The target is bacterial ClpS, an adaptor that delivers substrates to the ATP-dependent Clp protease. The binding site lies along a helix and a neighbouring strand.

Target sequence: MAAVSLHRASSAGRPETIDSSRRDFGWRTILFNCDCHSFQQVAFQLVKAIRCDFQRGLALANVVHLTGSATVFKGSRERCEAVSEVLGAIGLRVTVDQ

Starting minibinder: SRAERIRALIAKQREFIRNYRAGLQDDESFRIFLRYIRRGSRELGISMEDFIARYREETGDAEAAALIEKWLAQ

Here is the predicted structure of the unmutated complex.
Amino acid sequence: MAAVSLHRASSAGRPETIDSSRRDFGWRTILFNCDCHSFQQVAFQLVKAIRCDFQRGLALANVVHLTGSATVFKGSRERCEAVSEVLGAIGLRVTVDQ
Amino acid sequence: SRAERIRALIAKQREFIRNYRAGLQDDESFRIFLRYIRRGSRELGISMEDFIARYREETGDAEAAALIEKWLAQ
């Protein structure tokens, strides 16, 4: 029986296009409590980062304070990282995971 | 100690309820906070039923205990 040659050719082009919405959903941005900012400063930054109203930003800041951390945004990796960058710009501790 | 951690968890629930009644927290924040409490209870080896019973005993707040039960049923 002759050996069947299984060629694993390197693709010279781009990998098959993948719809990022199908692979990127379920990511989250997690904000951690700190004593370095007031609730108002955190709430204002949340308004900028996730486009919530100010009262929602205050509620989130307070629940993060009580729990130590909370998910403040869910979406694609790119969107979660963008939120993380805005929150991190004033020194808030933030992580992104799935 | 484990007992101190349970009391601390009850204290956080009590503060959250106070804020919720005052209109400083909304229903979505309640869901976030309950995930935290469920996780804390699991780590401490108590069921949510036991947590609520202890909460009721320590605080005397039967209305809050019933509210927590209502949210858990959803």
């Amino acid at each position: 029986m002759a050996a069947v040659s299984l060629h694993r050719a390197s693709s010279a082009g781009r990998p098959e296009t993948i719809d990022s919405s199908r692979r990127d959903f379920g990511w989250r941005t997690i904000l951690f409590n700190c004593d370095c900012h007031s609730f108002q400063q955190v709430a204002f930054q949340l308004v900028k980062a996730i486009r919530c109203d100010f009262q929602r930003g205050l509620a989130l800041a307070n629940v993060v304070h009580l729990t130590g951390s909370a998910t403040v945004f869910k979406g694609s990796r790119e969107r979660c990282e963008a939120v993380s960058e805005v929150l991190g710009a004033i020194g808030l501790r933030v992580t992104v995971d799935q | 100690s484990r007992a101190e951690r349970i009391r601390a968890l009850i204290a956080k629930q009590r503060e959250f309820i106070r804020n919720y009644r005052a209109g400083l927290q909304d229903d979505e924040s309640f869901r976030i906070f309950l995930r935290y409490i469920r996780r804390g209870s699991r780590e401490l080896g108590i069921s949510m039923e036991d947590f609520i019973a202890r909460y009721r005993e320590e605080t005397g707040d039967a209305e809050a205990a019933a509210l927590i039960e209502k949210w858990l049923a959803q």

Initially, binder residues E15, F16, I32, F33 and Y36 cover a largely nonpolar patch formed by target V63, L66 and T67, while binder D26, E28 and S29 engage target R56. All structures and binding effects here are computed, not measured. Each variant is built on and compared with the incumbent, the best design so far; residues are the binder's unless marked as the target's.

Q: Are L24N and I32L together harmful or helpful to the complex?

A: Very harmful, by prediction. Beforehand, loop residue L24 grazes target A59, and I32 in helix 2 rests on target V63. The variant has no reliable pose, and the two effects cannot be separated.

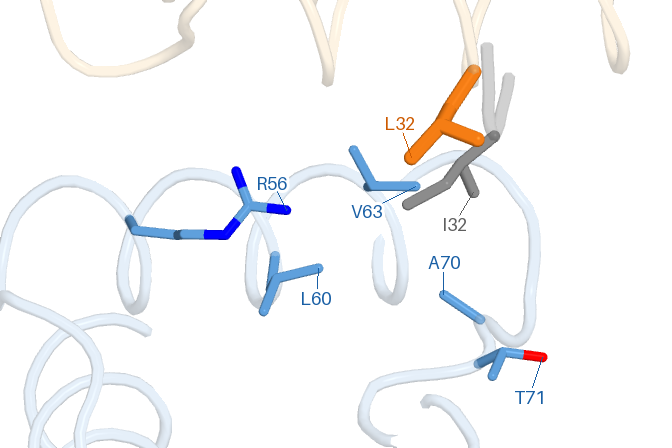
I32L near target V63 and A70, with the old side chain gray, the new one orange and target residues blue. Dashes in these pictures mark polar contacts in a single prediction; a bond that most other predictions lack is treated as absent in the text.

Q: Would the binder bind better or worse after K12L, L24K and E28Y?

A: Much worse, the prediction says, with no settled placement. Leucine cannot reproduce the hydrogen bond from K12 in helix 1 to the backbone of target L66, nor tyrosine the salt bridge from E28 to target R56. Either loss, or the loop's new charge, may contribute.

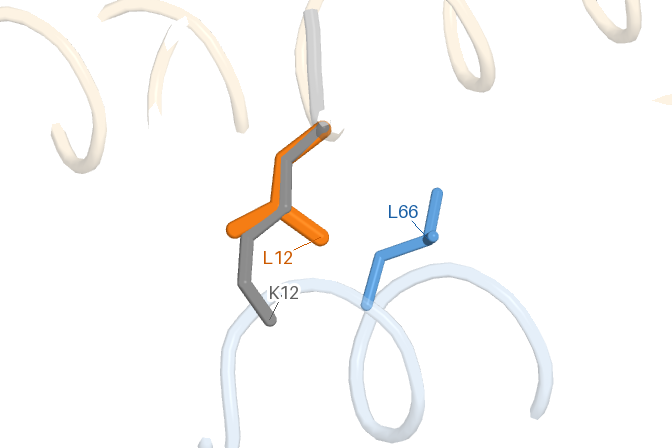
K12L beside target L66, with the variant laid onto the earlier pose.

Q: After F16Y and F33I, does the binder bind more or less avidly?

A: Far less avidly, as modelled. Both phenylalanines lie against target L66, and F33 also meets target V63 and T67. An added hydroxyl or a shorter, branched side chain may fit this patch poorly, but the new geometry is uncertain.

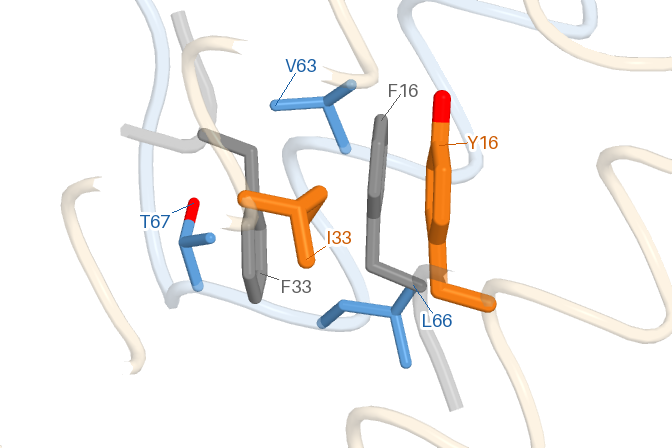
F33I and F16Y at target V63, L66 and T67.

Q: Do D26Q and Y36S harm or help the complex?

A: They are predicted to harm it greatly, leaving no convincing pose. Glutamine lacks the charge that pairs D26 with target R56, and serine lacks the ring that Y36 lays against target T67. Either could matter.

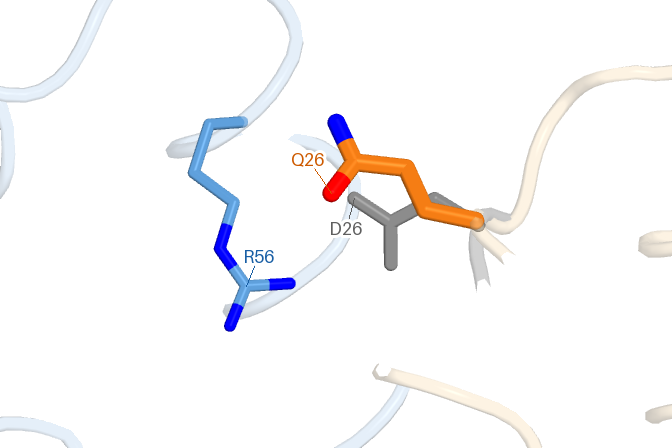
D26Q near target R56, superposed on the earlier pose.

Q: Would binding be better or worse with Q25N and S29E?

A: Worse, by prediction. Q25 touches target A59 and hydrogen-bonds to its backbone, while S29 hydrogen-bonds to target R56. Asparagine may fall short, or glutamate may crowd the interface; the variant is placed too uncertainly to tell.

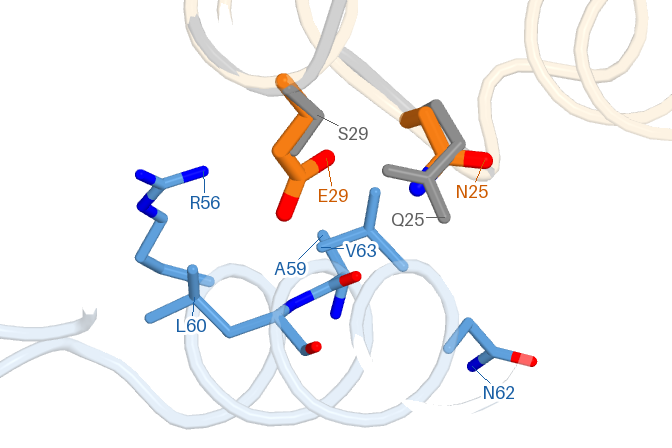
S29E and Q25N near target R56 and A59, overlaid on the earlier pose.

Q: With S29A and F33M, is the target bound more or less avidly?

A: More avidly, as computed, and this variant becomes the incumbent. A29 gives up the hydrogen bond to target R56, and M33 keeps only target L66 of its former partners. However, F16 gains target V63 and I32 gains target A70, suggesting that a smaller residue and a flexible one together let their neighbours settle in.

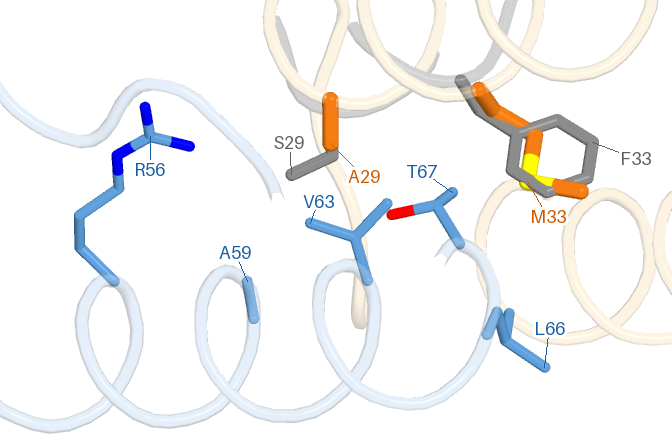
F33M and S29A facing target R56, V63 and L66.

Q: Is Y36R harmful or helpful?

A: Strongly harmful in the model, which finds no dependable pose. This lone substitution replaces the ring against target T67 with a flexible, charged chain, so the position appears to prefer aromatic packing.

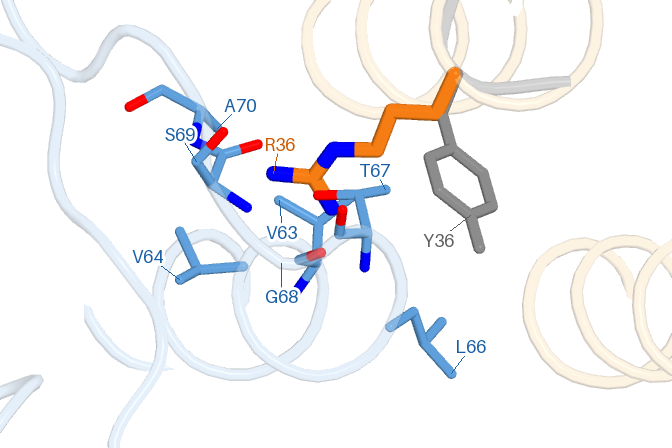
Y36R near target T67, laid onto the earlier pose.

Q: Would this incumbent bind better or worse after L24N and I32L?

A: Far worse again, by prediction. L24 still skims target A59, and I32 now meets target V63 and A70. With no trustworthy new pose, the cause stays unresolved.

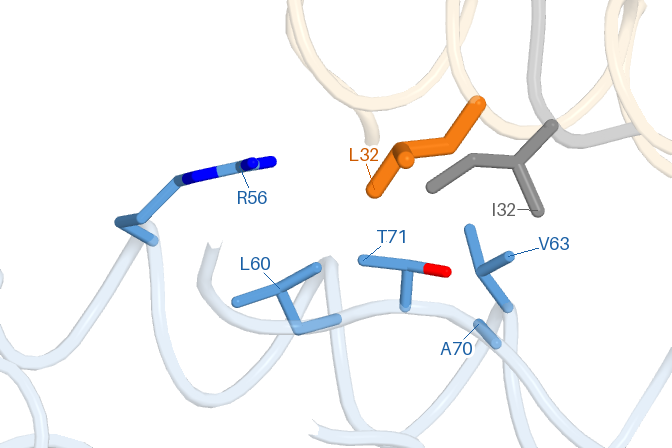
I32L among target L60, V63 and A70.

Q: After L24N and G40Q, is binding more or less avid?

A: Less avid, as modelled, with an uncertain placement. G40 in helix 2 has no stable target contact and L24 only brushes target A59, so the old contacts explain little.

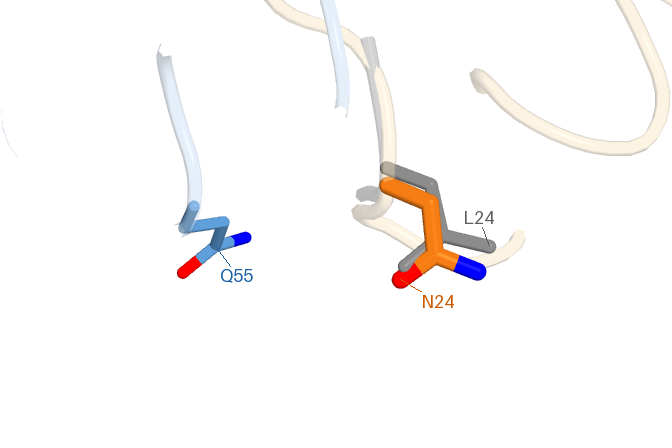
L24N near target Q55.

Q: Are L24F and Q25K harmful or helpful to the complex?

A: Very helpful, by prediction, and both are carried forward. F24 spreads across target L58, A59 and N62, while position 25 trades its contacts with target A59 for a hydrogen bond from its backbone to target Q55. N19 gains packing and a hydrogen bond with target N62, and D26 meets target A59, although I32 loses target A70 and M33 loses target L66. Broader contact around the loop plausibly outweighs those losses, but neither substitution can be credited alone.

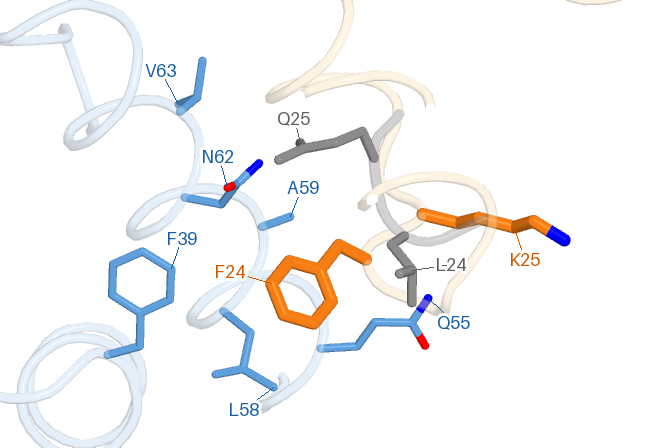
L24F and Q25K beside target Q55, L58, A59 and N62.

Q: Would the binder now bind better or worse after I32L alone?

A: Better, the model indicates, and L32 joins the incumbent. Packing against target V63 gives way to glancing contacts with target L60, V63, A70 and T71, which do not obviously explain the gain. A substitution from a losing pair can still help alone in a different background.

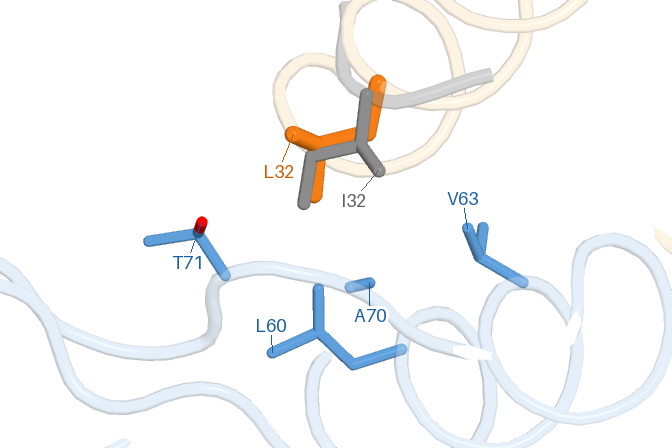
I32L near target L60, V63, A70 and T71.

Q: After K12E, K25Y and A29V, does the binder bind more or less avidly?

A: Much less avidly, by prediction, and without a credible pose. Glutamate cannot donate K12's hydrogen bond to the backbone of target L66, and valine may crowd target A59, where A29 now rests. K25 bonds to target Q55 through its backbone, so tyrosine's role is less clear.

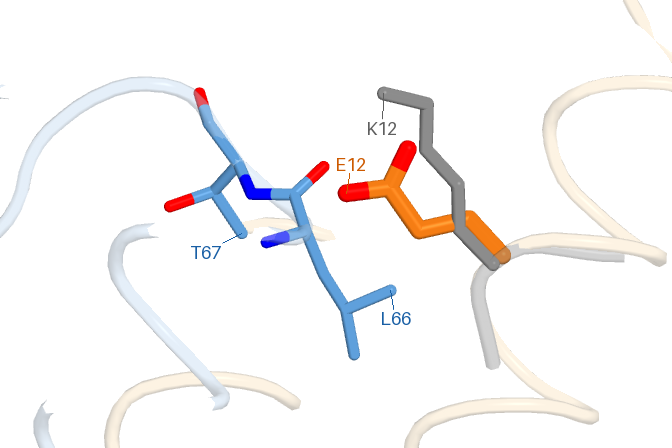
K12E near target L66 and T67, superposed on the earlier pose.

Q: Does K25N harm or help the complex?

A: It is predicted to harm it. The backbone hydrogen bond to target Q55 disappears, and nothing lasting replaces it. The side chain may therefore influence how the loop presents its backbone.

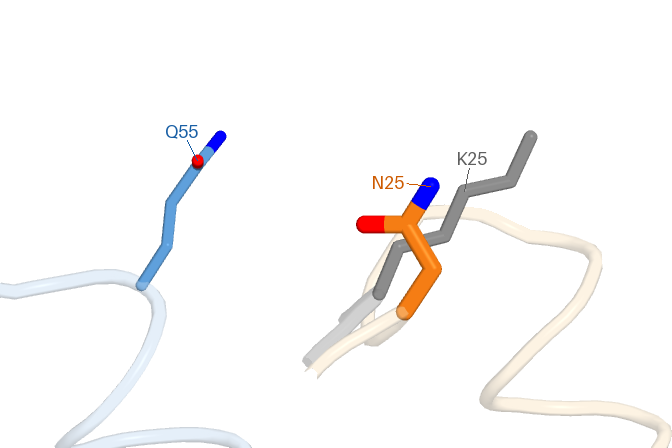
K25N beside target Q55.

Q: Would binding be better or worse with G40Q alone?

A: Neither; it is expected to be similar, and the incumbent stays. This fits the structures, where neither residue holds a contact with the target.

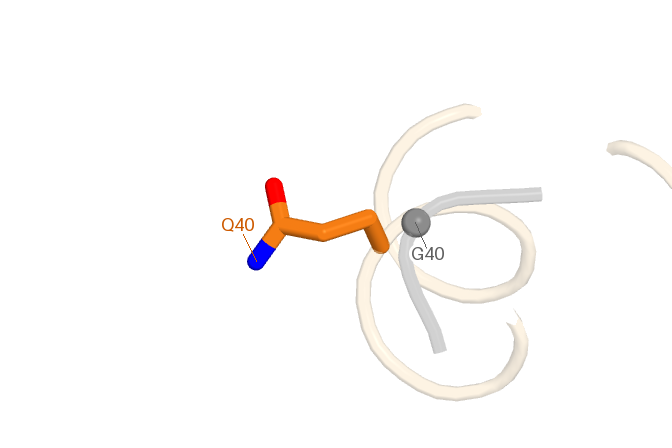
G40Q, with no target residue close enough to draw.

Q: After F24N, G40Q and L72D, is the target bound more or less avidly?

A: More avidly, as computed, and all three are kept. F24, by now resting on target L58, gives way to an asparagine against target Q55, while G23 loses a backbone hydrogen bond to that glutamine. Position 40 and position 72 in helix 4 make no persistent target contact before or after. The loop is a plausible source of the gain, but F24N is not separated from the other changes, and earlier variants carrying N24 fare poorly.

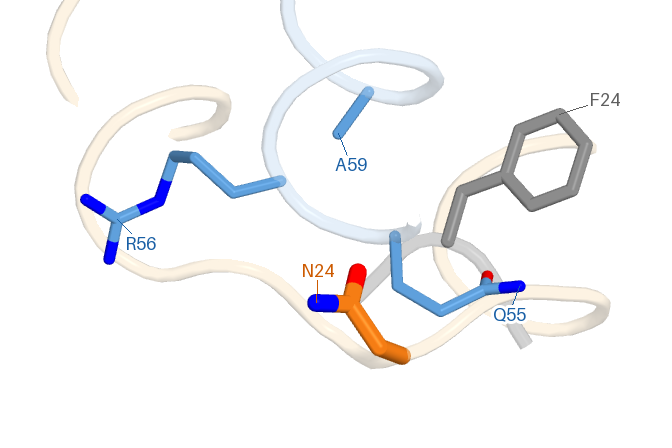
F24N near target Q55, R56 and A59, with the old binder laid onto the new pose.

Q: Are F16M and Y36F harmful or helpful?

A: Harmful, by prediction. M16 still meets target V63 and L66, F36 still meets target T67, and R35 even ceases to sit near the like charge of target K74. These contacts do not explain the decline; the ring at 16 or the hydroxyl at 36 may matter.

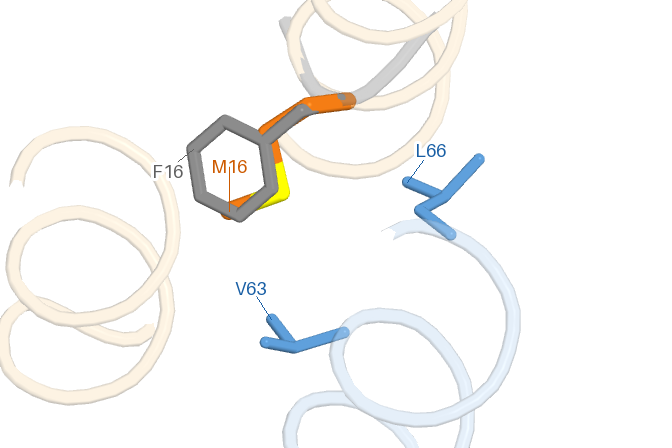
F16M against target V63 and L66.

Q: Would the binder bind better or worse after K12W and N19S?

A: Far worse, as modelled, with no clear pose. Bulky tryptophan replaces the lysine bonded to the backbone of target L66, and serine may not reach target N62, against which N19 lies.

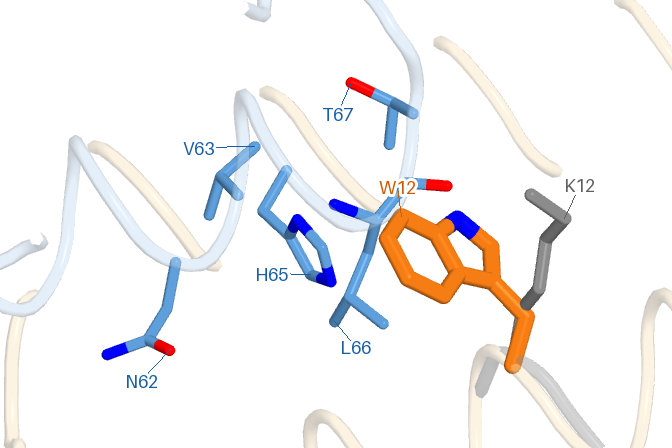
K12W near target H65, L66 and T67, overlaid on the earlier pose.

The best design overall carries L24N, Q25K, S29A, I32L, F33M, G40Q and L72D. Its interface is confidently modelled, and it is predicted to bind far better than the start.

Final sequence: SRAERIRALIAKQREFIRNYRAGNKDDEAFRLMLRYIRRQSRELGISMEDFIARYREETGDAEAAALIEKWDAQ

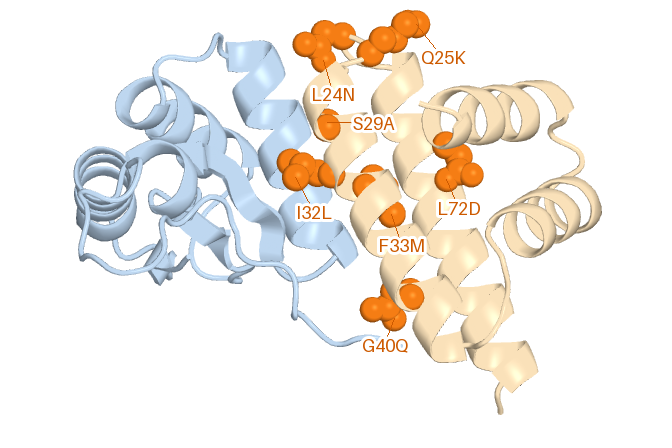
The final complex, with the target pale blue, the binder pale orange and side chains that differ from the start as orange spheres.

Against ClpS, the predictions favor covering target V63, L66 and T67 with phenylalanine at 16, methionine at 33 and tyrosine at 36, with leucine nearby at 32. They favor a lysine at 12 to hydrogen-bond to the backbone of target L66, beside the packing of E15. Further along the target helix, the preferred design sets N19 against target N62, an acidic D26 against target R56 and a small A29 against target A59, though these choices are tested only in combinations.

In the loop, lysine is favored over asparagine at 25, while 24 can take phenylalanine or asparagine depending on the rest of the design. The predictions argue against arginine at 36, and against combinations that replace K12, alter F16 or Y36, or remove an acid paired with target R56.